# Antibody substitutions against a YcgL domain protein

A proline, its side chain looped back onto its own backbone, sits in a helix of the target, the YcgL domain-containing protein BOV88_04830 from Gammaproteobacteria. The site around it mixes nonpolar and charged residues.

Target sequence: MHCWIYKSSRKQEMYLYLADQDGYDDLPEPLRQGFGKPSLVMNLELGSDRKLARVDAGQVLEALRVQGYFLQMPPDLEPDMDYGDRP

Starting antibody Fv: VH: QVQLVQSGAEVKKPGASVKVSCKASGYTFTKYFIHWVRQAPGQGLEWMGRIYPPEGVTKYAPRLQDRVTMTRDTSTSTVYMELSSLRSEDTAVYYCARARFGLIDYWGQGTTVTVSS VL: DVVMTQSPLSLPVTLGQPASISCKSSQSVLAPDEFTDLNWFQQRPGQSPRRLIYWTSYRDSGVPDRFSGSGSGTDFTLKISRVEAEDVGVYYCMQDLLTPYTFGQGTRLEIK

Modelled complex:
Amino acid sequence: MHCWIYKSSRKQEMYLYLADQDGYDDLPEPLRQGFGKPSLVMNLELGSDRKLARVDAGQVLEALRVQGYFLQMPPDLEPDMDYGDRP
Amino acid sequence: QVQLVQSGAEVKKPGASVKVSCKASGYTFTKYFIHWVRQAPGQGLEWMGRIYPPEGVTKYAPRLQDRVTMTRDTSTSTVYMELSSLRSEDTAVYYCARARFGLIDYWGQGTTVTVSS
Amino acid sequence: DVVMTQSPLSLPVTLGQPASISCKSSQSVLAPDEFTDLNWFQQRPGQSPRRLIYWTSYRDSGVPDRFSGSGSGTDFTLKISRVEAEDVGVYYCMQDLLTPYTFGQGTRLEIK
Repeated sequence: MHCWIYKSSRKQEMYLYLADQDGYDDLPEPLRQGFGKPSLVMNLELGSDRKLARVDAGQVLEALRVQGYFLQMPPDLEPDMDYGDRP
Repeated sequence: QVQLVQSGAEVKKPGASVKVSCKASGYTFTKYFIHWVRQAPGQGLEWMGRIYPPEGVTKYAPRLQDRVTMTRDTSTSTVYMELSSLRSEDTAVYYCARARFGLIDYWGQGTTVTVSS
Repeated sequence: DVVMTQSPLSLPVTLGQPASISCKSSQSVLAPDEFTDLNWFQQRPGQSPRRLIYWTSYRDSGVPDRFSGSGSGTDFTLKISRVEAEDVGVYYCMQDLLTPYTFGQGTRLEIK
């Protein structure tokens, strides 16, 4: 699955994965306000076996498939929560 | 102008099946999930499941998964919900609702299905 | 399944007075992105539901600012600061974190 990864202008180490390259403006306003101006960091082909720095690739893939985005929070969360059916 | 227009009311006997349609317009059909929610007379709301129209991928409520089937026709921007082996307790108004980013935001007008002997 | 419990189930209110509806979930509905997956819908008599509030506290477009949502953890509240005649109907909370998505039983708001 191809995705686009954006860096937040408002919060260090907050990243947004999108299933649609130009989908940022369609996101709900509270998310856009909290994330700020997106800066594209990279795009990649994401598979379940891909190793990501702080998140499980399977979790990201499920979120992208079900809701079209994945918001990676800054590392002040410990440990990562189980997301159930909502990725 | 977003619209979700559902098919008309239906009267069925126990053991039959019903298929309700939901035609979408006024938005990009392939960017939104469609959910189905039903409301028995004088009762609250029960989520039945969802479909993602581009791929036809579904998720059903466990209570209904043996009897419910959701399909779509992307050429007509229409989703369908079929409920089989109908019982009197399936008498309800059936709503389709669209969702994006995990959030339901707009509902159809509802379709009354009456199951009676 | 996550059980959503609303109170009161019947809420008679004098026009112009505040109204408050409670919703409790049987478990946390906090998502990993730290949004809380709690929604409020209004169903006017004879109509389909309409979204009022999503992610606990954000008003949908076109919803009057006399409606507000709050809460955290498992305890949530919908408030109407000054009830108007058009507010008559049934109000439902809903969680959409875990399937099956579940609704409260509804609160019927009436003008007394």

Every structure and binding effect here is a computational prediction, not a laboratory measurement. Residues are numbered sequentially along each chain, without an antibody numbering scheme. Each design is built on and compared with the parent, the best design so far.

## Design 1: heavy F101→I

Problem: Does heavy F101→I, in CDR-H3, make a weaker binder?

Solution: Yes, predicted binding is weaker, and the parent stays. The phenylalanine rests against target D26, L27, P28 and Y69, whereas the variant cannot be placed reliably. A smaller, branched side chain probably cannot cover the same surface.

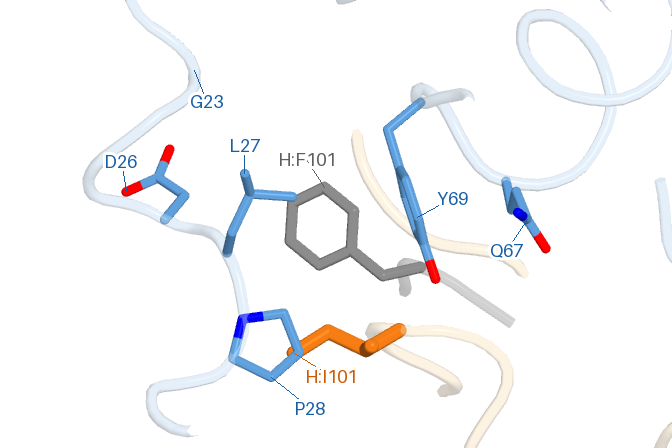
Heavy F101→I laid onto the parent's pose, with the old side chain gray, the new one orange and target residues, including D26, L27, P28 and Y69, blue. In every panel, a dashed line is a polar contact in that particular model; the text follows the consensus of the predictions, so the two can differ.

## Design 2: heavy K59→E

Problem: Is heavy K59→E, in CDR-H2, expected to keep, gain or lose binding?

Solution: It is expected to gain, and becomes the parent. The lysine grazes target D85, while the glutamate has no steady partner. The pose shifts: heavy Y52 meets target R65, heavy R100 stops packing against target D26, and light D33 loses its hydrogen bond to target Y69. These contacts leave the gain unexplained.

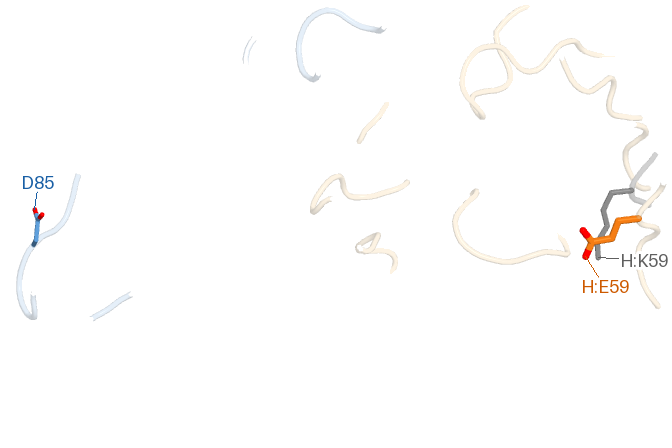
Heavy K59→E with target D85.

## Design 3: light D33→N and Y54→I

Problem: Do light D33→N, in CDR-L1, and framework Y54→I improve binding?

Solution: Yes, predicted binding goes up, and both carry forward. Light N33 still touches target L71, while light I54 keeps target P28 but gives up P30. Heavy R100 gains a salt bridge to target D20 and packing against D26, and heavy F101 forms a backbone hydrogen bond with target Q67. Heavy-chain contacts with target R65 are lost. CDR-H3 may sit better, but neither substitution can be credited alone.

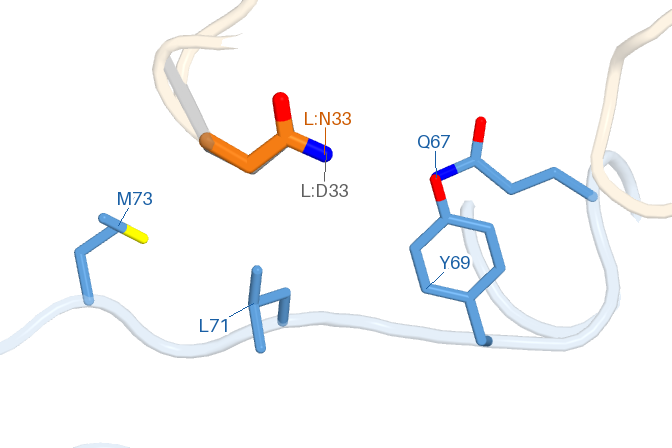
Light D33→N with target Y69 and L71.

## Design 4: heavy R50→E

Problem: Might heavy R50→E, in CDR-H2, weaken binding?

Solution: Yes, modelled binding is far weaker, so arginine stays. It only brushes target V66, and glutamate makes no lasting contact. Light E34 leaves target M73, although light N33 gains a hydrogen bond to target Y69. The reversed charge may suit this largely acidic site poorly, but the contacts alone do not explain so large a loss.

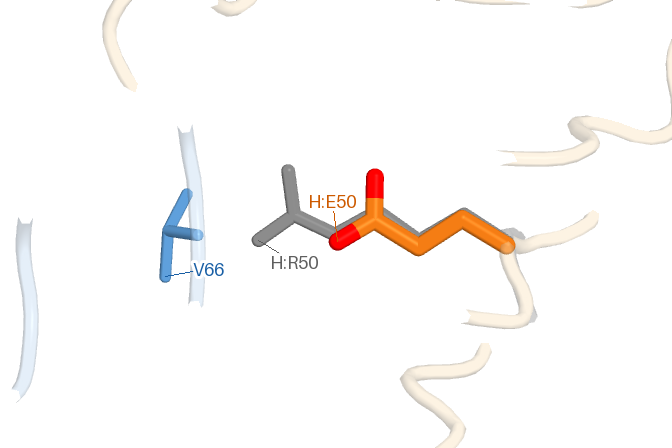
Heavy R50→E with target V66.

## Design 5: heavy F33→V and light E34→L

Problem: With heavy F33→V in CDR-H1 and light E34→L in CDR-L1, is binding kept, gained or lost?

Solution: Binding is predicted to stay about the same, and the parent remains. Valine preserves the contact with target V66. Leucine preserves that with target M73 and adds a backbone hydrogen bond to D85. Heavy R50 and Y52 also gain packing, without net benefit.

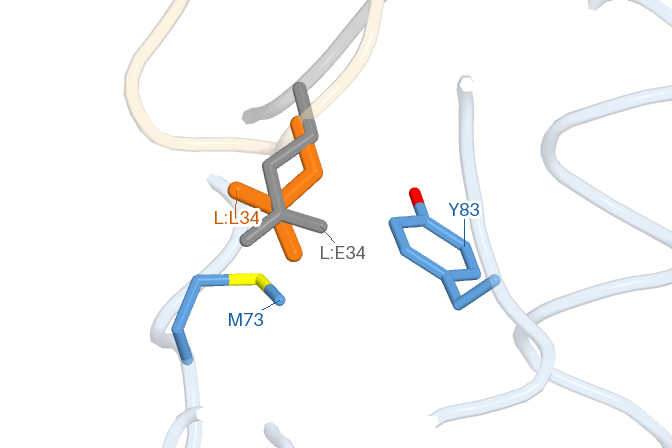
Light E34→L with target M73 and Y83.

## Design 6: heavy E55→D and F101→Y

Problem: Do heavy E55→D, in CDR-H2, and F101→Y make the antibody bind better?

Solution: No, it is predicted to bind worse, and neither is kept. Neither acid at heavy 55 contacts the target steadily. Tyrosine retains the phenylalanine's contacts and adds a hydrogen bond to the backbone of target G23, but heavy R50 now lies near the like-charged target R65. An extra hydrogen bond guarantees nothing, and either substitution could be responsible.

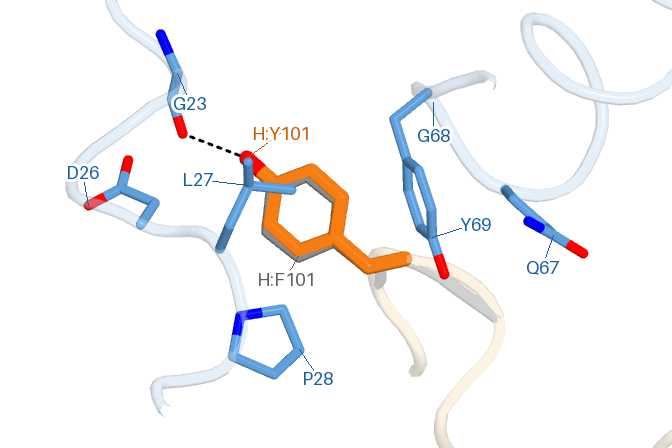
Heavy F101→Y with target G23, D26, P28 and Y69.

## Design 7: light F35→K

Problem: Does light F35→K, in CDR-L1, make a weaker binder?

Solution: Yes, far weaker in the prediction, so the parent stays. The phenylalanine lies against target P30 and L31, and the variant has no dependable pose. A charged side chain probably suits this nonpolar helical patch poorly.

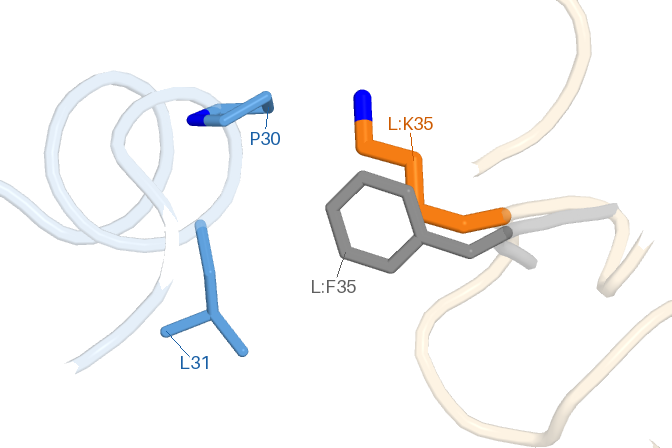
Light F35→K with target P30 and L31.

## Design 8: light Y58→M

Problem: Should light Y58→M, in CDR-L2, keep, gain or lose binding?

Solution: A large loss is expected, and tyrosine stays. It rests on target P30, whereas the variant's placement is uncertain. Flat aromatic rings stack well against proline, which flexible methionine may fail to imitate.

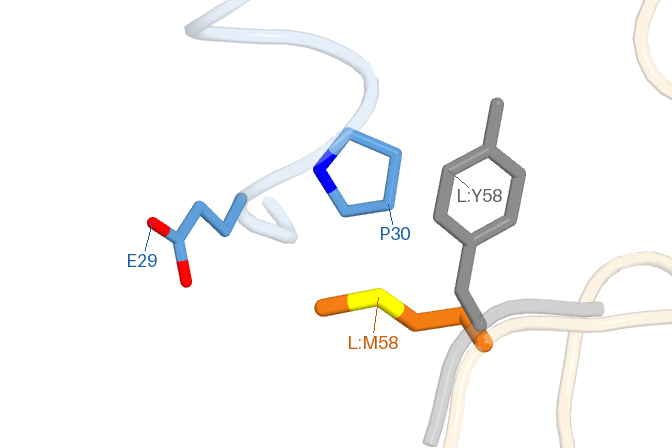
Light Y58→M with target E29 and P30.

## Design 9: heavy F101→P and light I54→Y

Problem: Does pairing heavy F101→P with light I54→Y improve binding?

Solution: No, computed binding is far worse, and both are dropped. Both parent residues touch target P28, and heavy F101 also bonds to the backbone of target Q67. The variant has no reliable pose, and this pair alone cannot separate losing one ring from restoring the other.

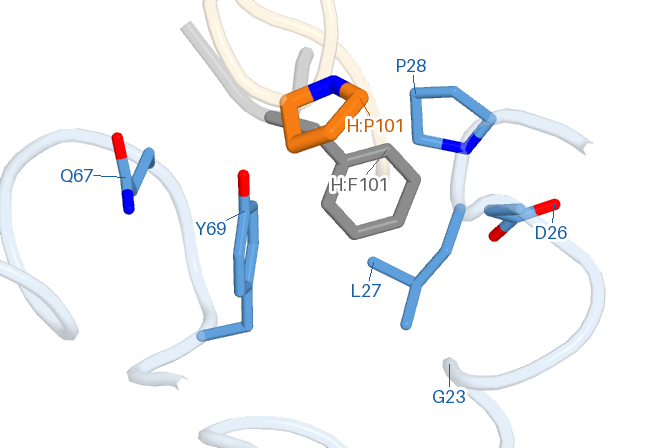
Heavy F101→P with target P28, Q67 and Y69.

## Design 10: heavy R100→K and F101→P

Problem: Might heavy R100→K with F101→P weaken binding?

Solution: Yes, predicted binding is far weaker, and the parent remains. The arginine forms salt bridges with target D20 and D26, beside the phenylalanine's patch. Lysine keeps the charge, but with both CDR-H3 residues changed, the antibody cannot be positioned with confidence.

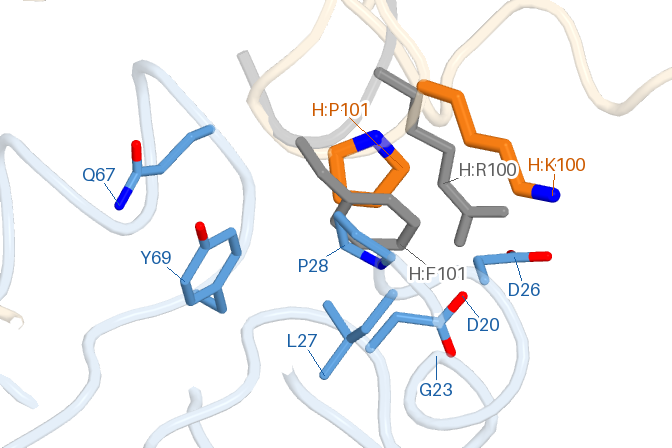
Heavy R100→K and F101→P with target D20, D26 and Y69.

## Design 11: heavy F101→P

Problem: Does heavy F101→P alone keep, gain or lose binding?

Solution: It is expected to lose heavily, so phenylalanine stays. Again no trustworthy pose emerges. Proline removes the aromatic ring and the backbone NH and constrains the loop, any of which could matter. This substitution is enough to account for the two preceding losses, though its partners need not be harmless.

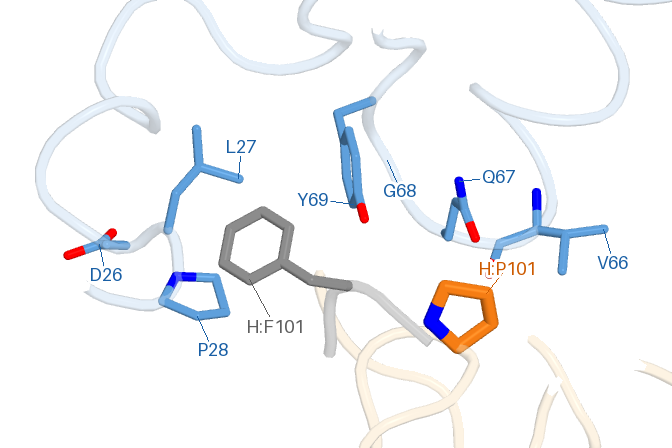
Heavy F101→P laid onto the parent's pose, with target D26, P28, Q67 and Y69.

## Design 12: heavy F33→N

Problem: Does heavy F33→N make the antibody bind better?

Solution: Yes, modelled binding rises, and this becomes the parent. Where phenylalanine leans on target V66, asparagine hydrogen-bonds to the backbone of R65 and V66. Heavy R50 now packs against target V66, and heavy Y52 against target M1 and R65, while heavy K31 loses its salt bridge to target D20. Design 5 gains the same packing without improving, which suggests that the amide's hydrogen bonds matter.

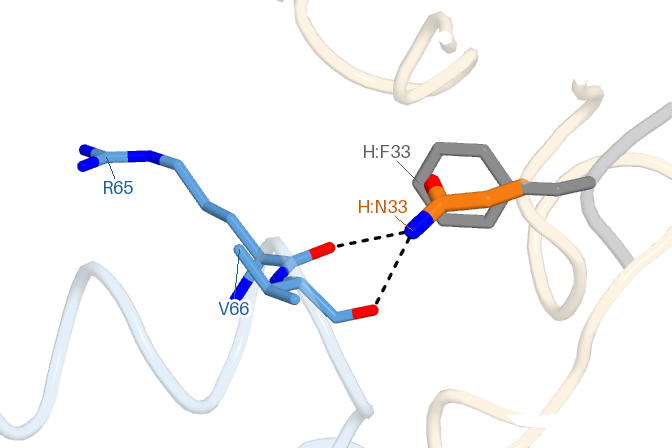
Heavy F33→N with target R65 and V66.

## Design 13: heavy R100→K and G102→Q

Problem: Do heavy R100→K and G102→Q make a weaker binder?

Solution: Yes, far weaker by prediction, and neither is kept. Lysine retains the salt bridges to target D20 and D26 but loses packing against D26. Glutamine presses on target Q67, which glycine only skims, and light N33 leaves target L71. Lost packing or a crowded CDR-H3 could be the cause.

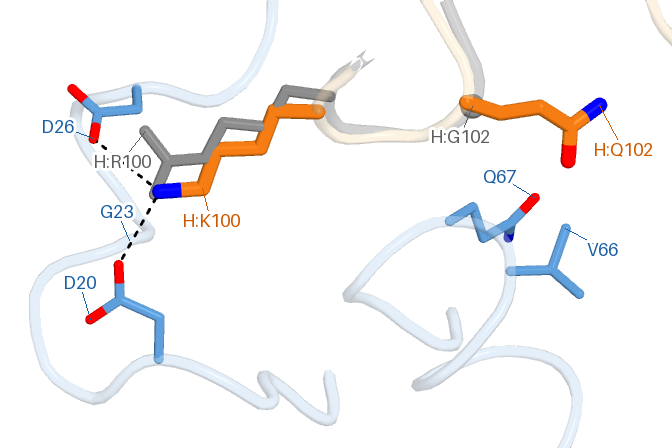
Heavy R100→K and G102→Q with target D20, D26 and Q67.

## Design 14: light E34→D and F35→W

Problem: With light E34→D and F35→W, is binding kept, gained or lost?

Solution: A loss is expected, and the parent stays. The shorter aspartate no longer reaches target M73, while tryptophan still covers target P30 and L31. Either the missing contact or the bulkier ring may be at fault.

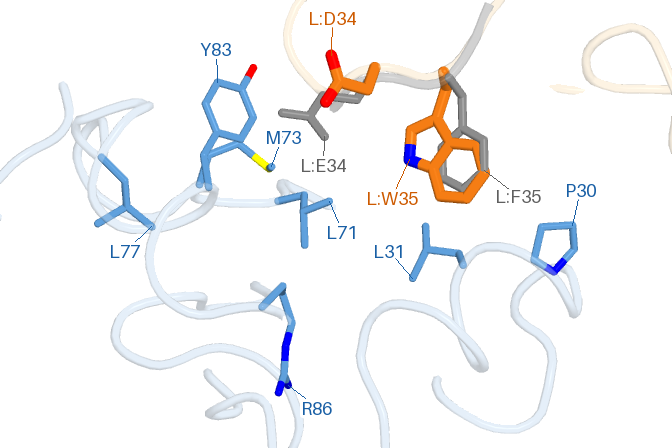
Light E34→D and F35→W with target P30, L31 and M73.

## Design 15: heavy F101→P

Problem: Does heavy F101→P improve binding now that the parent carries heavy N33?

Solution: No, predicted binding is far worse, and phenylalanine stays. Proline touches target D26, L27 and Y69 but misses P28, and the backbone bond to target Q67 passes to heavy G102. Heavy R100 loses its salt bridges to target D20 and D26. Heavy K31 and Y32 pick up those acids, apparently without compensating.

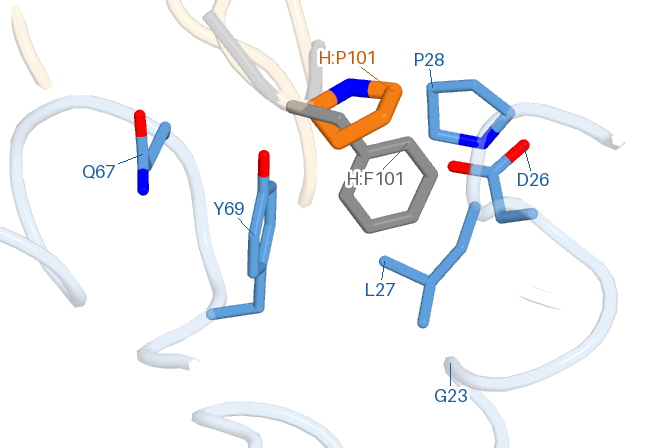
Heavy F101→P with target D26, L27, P28 and Y69.

## Design 16: heavy N33→D

Problem: Might heavy N33→D weaken binding?

Solution: Yes, computed binding is far weaker, so asparagine stays. Aspartate loses the hydrogen bonds to the backbone of target R65 and V66, and heavy Y52 and E55 stop packing against target R65. Although similar in size, aspartate lacks the amide NH₂, so the likely missing ingredient is a hydrogen-bond donor.

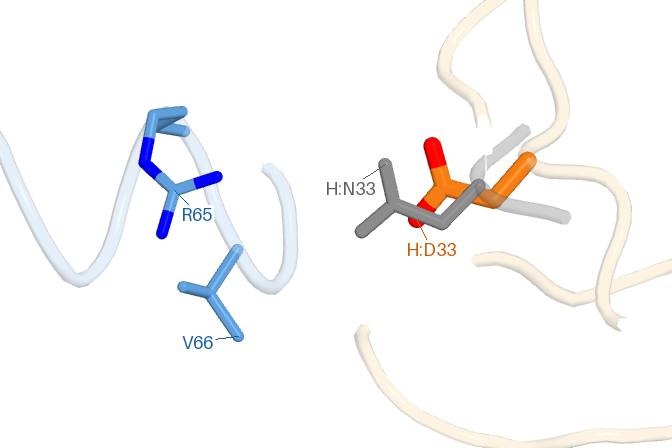
Heavy N33→D with target R65 and V66.

## What this target wants from a binder

Design 12 is the best overall, carrying heavy F33→N and K59→E with light D33→N and Y54→I. It is predicted to bind far better than the start, with moderate confidence in the modelled interface.

Final sequence: VH: QVQLVQSGAEVKKPGASVKVSCKASGYTFTKYNIHWVRQAPGQGLEWMGRIYPPEGVTEYAPRLQDRVTMTRDTSTSTVYMELSSLRSEDTAVYYCARARFGLIDYWGQGTTVTVSS VL: DVVMTQSPLSLPVTLGQPASISCKSSQSVLAPNEFTDLNWFQQRPGQSPRRLIIWTSYRDSGVPDRFSGSGSGTDFTLKISRVEAEDVGVYYCMQDLLTPYTFGQGTRLEIK

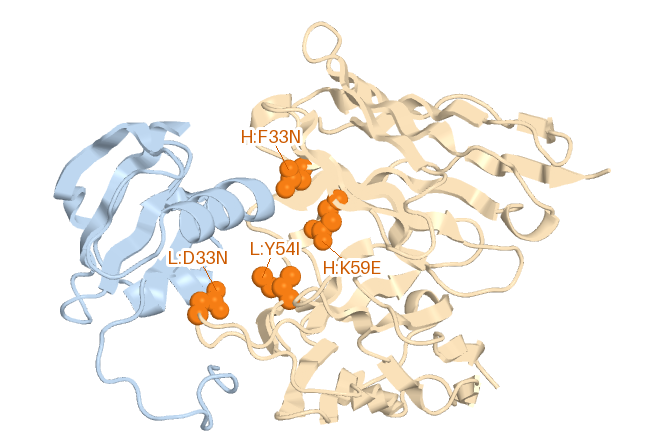
The final complex, with the target pale blue, the binder pale orange and side chains that differ from the start as orange spheres.

The predictions favor aromatic rings on the target's nonpolar patch: heavy F101 against L27, P28 and Y69, and light F35, W55 and Y58 around P30. They favor heavy R100 beside target D20 and D26, a neutral amide at heavy 33 for the backbone of target R65 and V66, and heavy R50, which forms a salt bridge with target E62 in the final model. Light N33 and I54 are supported only as a pair, and heavy E59 helps for unclear reasons.

The predictions argue against proline or isoleucine at heavy 101, acids at heavy 33 or 50, lysine at light 35 and methionine at light 58. Even conservative substitutions, tried in pairs, lower predicted binding, so shape appears to matter alongside charge.